# Substitutions in a minibinder against aminopyrimidine aminohydrolase

The target is aminopyrimidine aminohydrolase from Mycobacteriaceae.

Target sequence: MLDELWAAATRHRFLAHVRDGTITDADFDRWLVQDAVFVADLLTFQARLLARAPRPAQATLAGGCAALVSELDWFDQQAAQRGIAMDQPVLPATSDYRKLLQRLDTAPYDTAVTALWVIEQVYLLAWTTAASDSSPYREFVEHWTDPGFAGYVRALEELATRDGHDELIAEVLSHEVAFWDMALTGG

Starting binder sequence: SKRELLDALALIYRVLAREAEETKESGDEDAEEIVKITEKEMSIIRNAVKKYLPDDVEEFWRLVAQ

Predicted structure:
């Protein structure tokens, strides 16, 4: 069950199309716009998580928040370079993921930080599968496969608690799959 | 909202500033590298306030000082 969901979230057809250069501009642009919305939601969630985190976790979580702030600027730059308007409607998969983050705002810390780890682990693994020598999407692959990002994901893994969280992990992975599906189908 | 973003950025900055100061005082062999990374992160937050919340820079510093 979890192995299949991990595979679906990290080896999704969206990423194969990115790797192969067959992703359409419309589908990639849709992902970019919606992911910028998600990253803003994630920053809000992670800042709230930081506010209630135990002292030993705070530096890792704060550094992650700074990375998300920088990533929002980077998305704006990418949209500008590609001529994409960022003020587009929030799609249902993005809204549903936002609702999960909102529920986690009142969940136990251990549950919320485990969800955060899964979110970031998916992106590390997913963008690793999208690598290609001749891809026009090299910047995105490099962004989420950078050693600094990998180190951050590893630090989150050490904060996370897998035991007792199989249903949570499955739920997060299902949202990740739905997000990739939305990018390919338009909603 | 702008107010939620302001509060979040101030909190993030306070945690990073504390981490930088504690690391400087630690005597850790890696302290210089960790402080450099943390100060870069702090700079990211300062620049975000100036860019996205230019009318609130004074309030940001009041919140950080809490």
């Amino acid at each position: 069950m979890l192995d299949e969901l991990w595979a679906a979230a990290t080896r999704h057809r969206f990423l194969a199309h990115v790797r192969d250069g067959t992703i359409t501009d419309a589908d990639f642009d849709r992902w970019l716009v919606q992911d910028a919305v998600f990253v803003a939601d994630l920053l809000t969630f992670q800042a709230r998580l930081l506010a209630r985190a135990p002292r030993p976790a705070q530096a890792t979580l704060a550094g992650g928040c700074a990375a998300l702030v920088s990533e929002l600027d980077w998305f704006d730059q990418q949209a500008a370079q590609r001529g994409i308007a960022m003020d587009q409607p929030v799609l249902p998969a993005t809204s549903d993921y936002r609702k999960l983050l909102q529920r986690l705002d009142t969940a136990p810390y251990d549950t919320a930080v485990t969800a955060l780890w899964v979110i970031e682990q998916v992106y590390l693994l997913a963008w690793t599968t999208a690598a290609s020598d001749s891809s026009p999407y090299r910047e995105f692959v490099e962004h989420w496969t950078d050693p600094g990002f990998a180190g951050y994901v590893r630090a989150l893994e050490e904060l996370a608690t897998r035991d007792g969280h199989d249903e949570l992990i499955a739920e997060v992975l299902s949202h990740e799959v739905a997000f990739w599906d939305m990018a390919l189908t338009g909603g | 909202s702008k107010r939620e973003l302001l509060d979040a950025l101030a909190l993030i900055y306070r945690v990073l500033a504390r981490e930088a100061e504690e690391t400087k005082e630690s005597g850790d062999e890696d302290a210089e590298e960790i402080v450099k990374i943390t100060e870069k992160e702090m700079s990211i937050i300062r620049n975000a306030v100036k860019k996205y919340l230019p009318d609130d820079v004074e309030e940001f510093w009041r919140l950080v000082a809490q």

All structures and binding outcomes here are model predictions, and none should be taken as an experimental result.

## Step 1: E22->H

E22->H, in the binder's first helix, ranks worse than the starting design, which remains the baseline. The glutamate forms a salt bridge with target R55, whereas the mostly uncharged histidine makes no stable contact. Binder Y52 also stops packing against target D73. The lost charge pair is the likeliest cause.

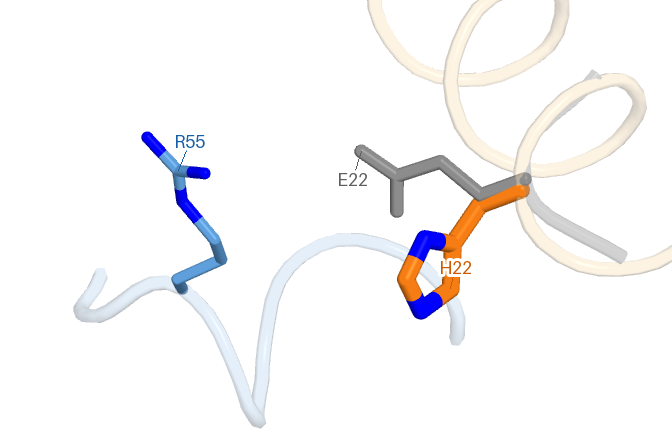
E22->H beside target R55, with the old side chain in gray, the new one in orange and target residues in blue. Throughout, dashed lines are the polar contacts of just the one model drawn; only those that persist from model to model count as bonds in the text.

## Step 2: R18->N

The design ranks worse with R18->N, so arginine stays at this first-helix position. Although it puts a positive charge near target R55, R18 packs against that residue and hydrogen bonds to target Q58. The shorter asparagine only grazes R55. It removes the like-charge pairing, but perhaps gains too little from that to offset the lost contacts.

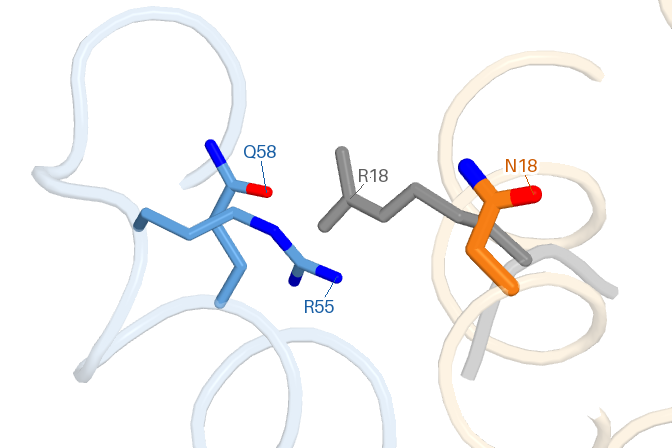
R18->N with target R55 and Q58.

## Step 3: E22->D

Shortening the acid with E22->D also ranks worse and is dropped. Aspartate still forms the salt bridge with target R55, so the contacts alone don't explain the result. Glutamate may offer a more comfortable reach, and it is generally better suited to a helix.

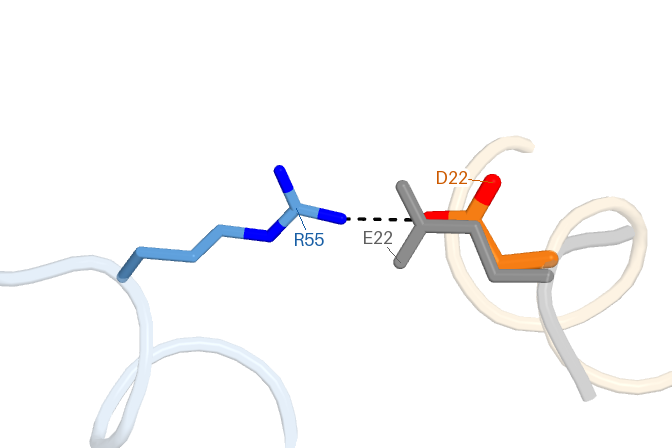
E22->D next to target R55.

## Step 4: I44->T

I44->T, in the second helix, ranks better and becomes the baseline. Both isoleucine and threonine pack against target V69 and S70, so no new contact accounts for the gain. Threonine keeps the branched shape while being smaller and more polar, which may suit a spot shared by a hydrophobic valine and a polar serine.

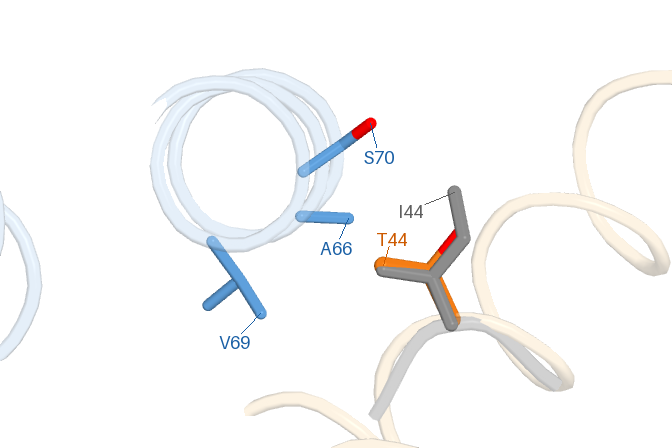
I44->T with target A66, V69 and S70.

## Step 5: E19->A

With E19->A in the first helix, the design ranks far worse, and the baseline is unchanged. E19 lies against target A59, which alanine can hardly reach. Glutamate has no salt bridge to the target here, so its value may lie in the carbon portion of its side chain covering a small nonpolar residue.

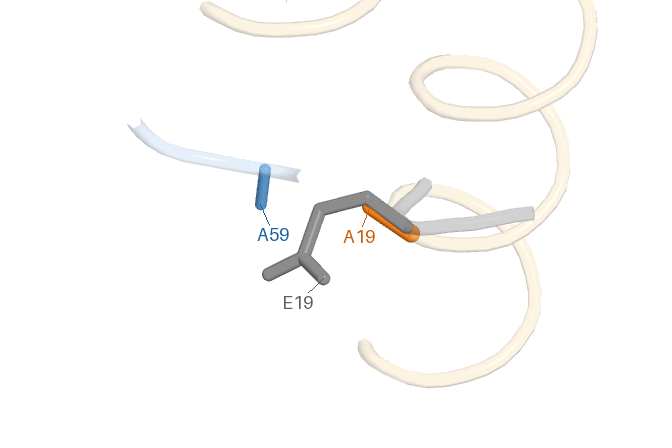
E19->A beside target A59.

## Step 6: A8->H

A8->H ranks far better and joins T44 in the baseline. Near the start of the first helix, the alanine makes only glancing contact with target A47, while histidine packs against it. The ring probably fills space that a methyl group leaves empty, extending the contact surface along this helix.

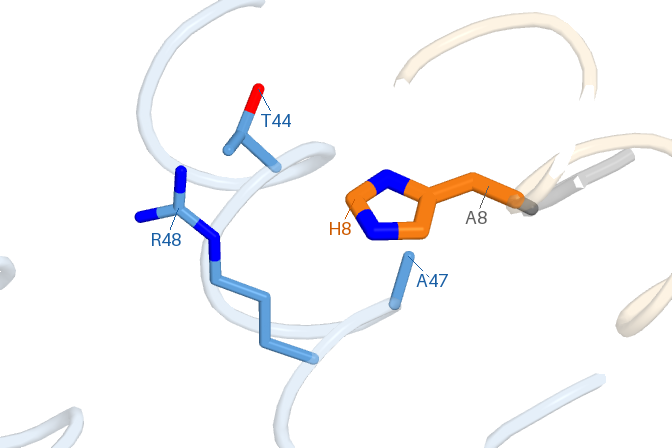
A8->H with target T44, A47 and R48.

## Step 7: S26->A

The substitution S26->A ranks worse and is not kept. Neither residue makes a lasting contact with the target from this first-helix position. Elsewhere, binder K51 gains a salt bridge with target D76, so the contacts leave the decline unexplained.

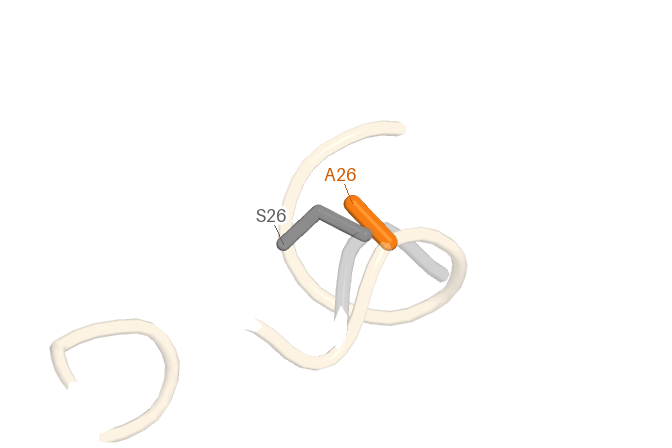
S26->A, with no target residue close enough to draw.

## Step 8: A48->G

A48->G, in the second helix, ranks far worse, leaving the baseline as it is. Alanine and glycine both just brush target V69, and the bridge from binder K51 to target D76 appears again. A plausible cause lies within the binder: glycine makes the backbone more flexible and tends to destabilize helices.

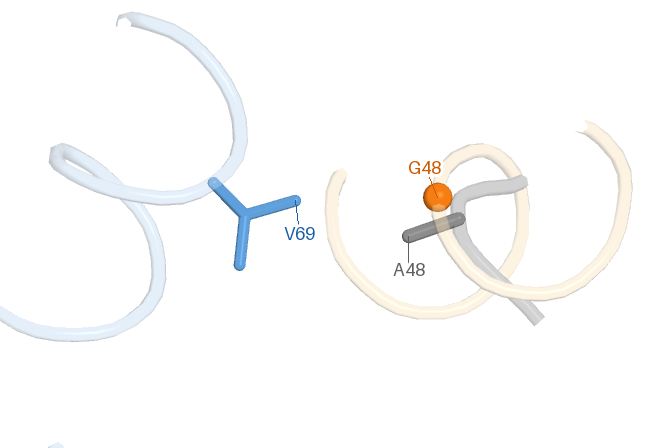
A48->G near target V69.

## Step 9: E41->Q

Swapping acid for amide with E41->Q ranks better, and the baseline now carries H8, Q41 and T44. This second-helix position packs against target A66 before and after. A neutral side chain of similar size may be easier to place against a nonpolar alanine. Binder K51 also gains the bridge to target D76, but that appeared in steps 7 and 8 too, so it is no sure sign of improvement.

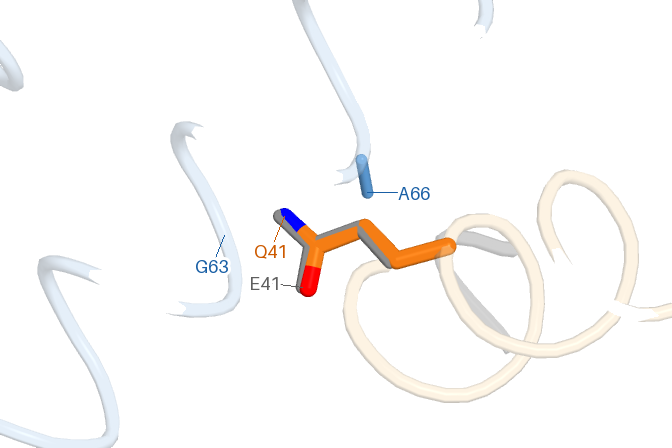
E41->Q with target G63 and A66.

## Step 10: V35->I

V35->I ranks worse, so valine is retained. This second-helix position has no consistent target contact with either side chain, although binder K51 loses its bridge to target D76. Any effect is presumably indirect, perhaps through the extra carbon altering the binder's own packing.

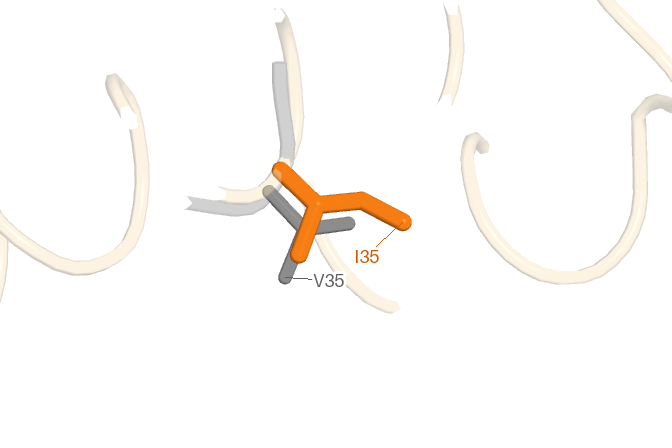
V35->I, with no target residue near enough to be shown.

## Step 11: A48->R

A48->R gives a design that ranks worse and is set aside. Where alanine only skims target V69, arginine packs against V69 and L72 and forms a salt bridge with D73. However, binder K51 loses its bridges to target D73 and D76, suggesting that the two positive side chains compete for one acidic patch. Taken with the glycine result, this points to a small, helix-friendly residue at position 48.

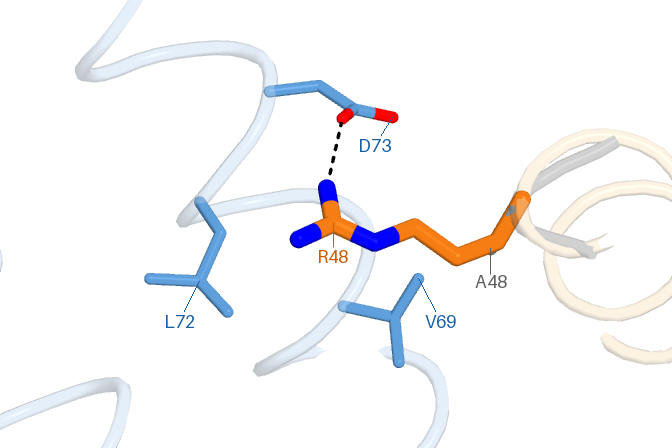
A48->R with target V69, L72 and D73.

## Step 12: E22->L

The hydrophobic substitution E22->L ranks far worse and is discarded. The salt bridge with target R55 gives way to a marginal contact, and binder K51 loses its link to target D76. Leucine offers nothing to the arginine's charge. Across histidine, aspartate and leucine, the results suggest that both negative charge and glutamate's length matter here.

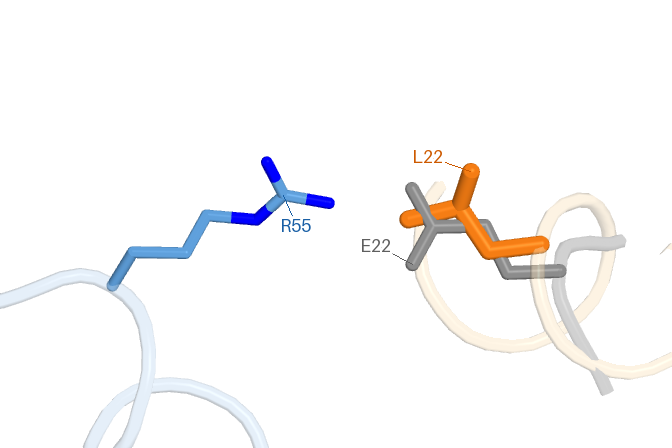
E22->L beside target R55.

## Step 13: S43->A

S43->A ranks about level with the baseline, which keeps its serine. Although it neighbors binder T44 in the second helix, position 43 makes no steady contact with the target as either residue. Its hydroxyl seems to matter little to predicted binding.

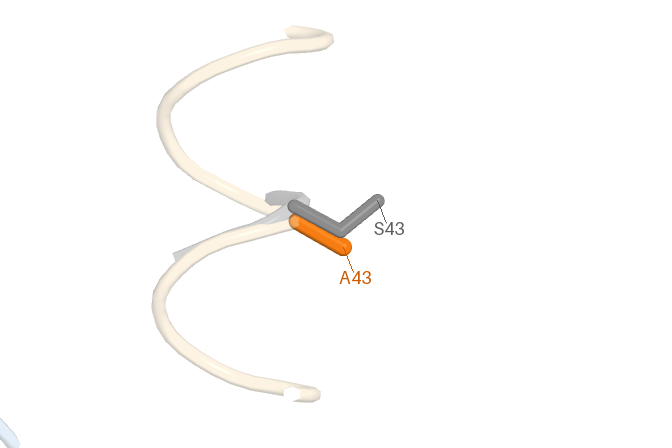
S43->A, with no target residue within drawing range.

## Step 14: L16->D

After L16->D in the first helix, the design ranks far worse, and leucine stays. L16 packs against target A62, whereas aspartate makes only faint contact with A62 and G63. The substitution likely costs twice, by removing hydrophobic packing and by placing a charge against a surface with no side chain to balance it.

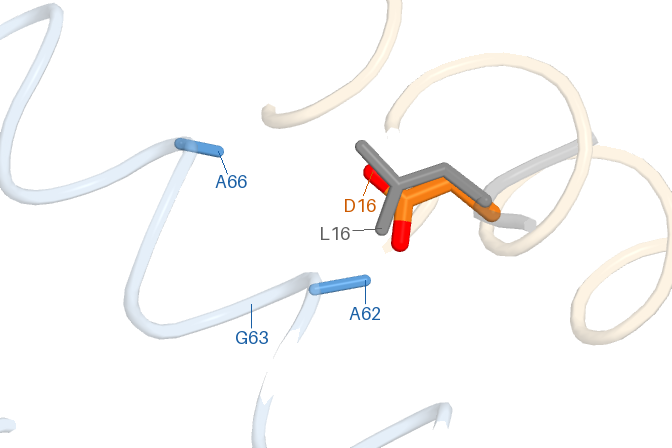
L16->D with target A62, G63 and A66.

## Step 15: L11->F

L11->F ranks far worse and is not carried forward. Both side chains pack against target L50 and A51 from the first helix, while binder K51 loses its bridge to target D76. The unchanged local contacts don't explain so large a drop. One possibility is that the larger, rigid ring fits poorly and shifts how the binder sits.

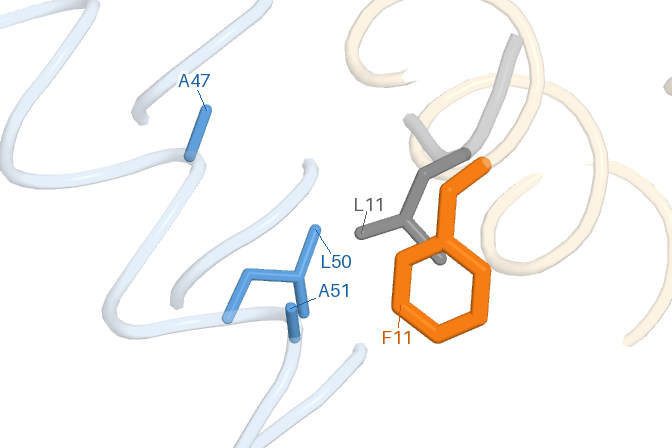
L11->F with target A47, L50 and A51.

## Step 16: R18->D

Reversing the charge with R18->D ranks about the same, so the baseline keeps arginine. Aspartate gives up the packing on target R55 and the hydrogen bond to target Q58, making no stable contact of its own. Binder K51 also loses its bridge to target D76. A negative charge near R55 may compensate at a distance, as neutral asparagine could not, though that was tried on an earlier baseline.

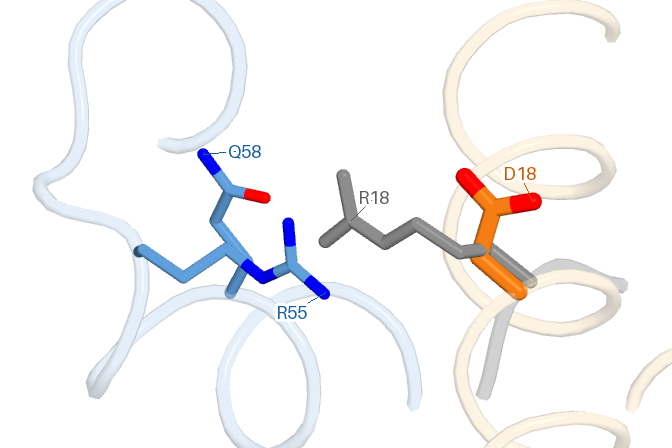
R18->D with target R55 and Q58.

## The resulting design

The best design carries A8->H + E41->Q + I44->T. It ranks far better than the start, and its interface is predicted with confidence.

Final binder sequence: SKRELLDHLALIYRVLAREAEETKESGDEDAEEIVKITEKQMSTIRNAVKKYLPDDVEEFWRLVAQ

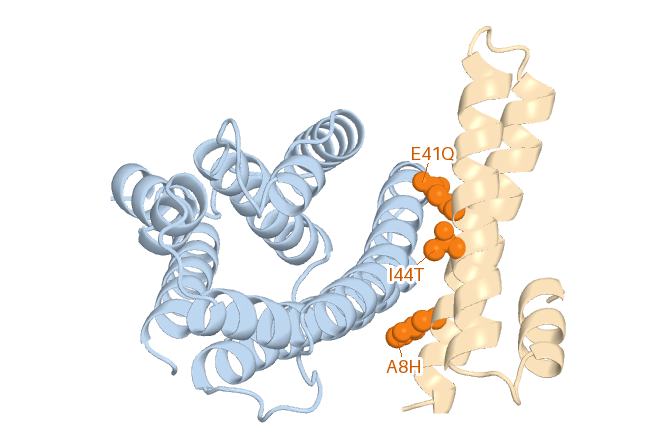
The whole final complex, with the target in pale blue, the binder in pale orange and the side chains that differ from the start as orange spheres.

## What this target wants from a binder

The predictions favor two helices covering an alanine-rich helical surface, with charge pairs at its edges. On the first helix, binder L11, I12, V15 and L16 supply hydrophobic packing against target L50, A51, A62 and C65. Leucine is preferred to an aromatic ring at 11 and to an acid at 16. Positions 8 and 19 do better with side chains that reach target A47 and A59, here histidine and glutamate, than with alanine.

On the second helix, the models prefer neutral, polar Q41 against target A66 and T44 against target V69 and S70. Binder I45 packs on A66 and V69 alongside them, and position 48 does best as alanine among the residues tried.

At the edges, binder E22 pairs with target R55 and outranks every replacement tried, while position 18 accepts arginine or aspartate. Binder E4 pairs with target R48, K51 with D73 and D76, and Y52 hydrogen bonds to D73, though these positions, like 12, 15 and 45, were never varied.

The predictions argue against trimming side chains that cover the target's alanines, placing charge in the hydrophobic patch, putting glycine at 48 or crowding K51 with another positive residue. Even conservative changes away from the interface, as at 26 and 35, can carry a predicted cost.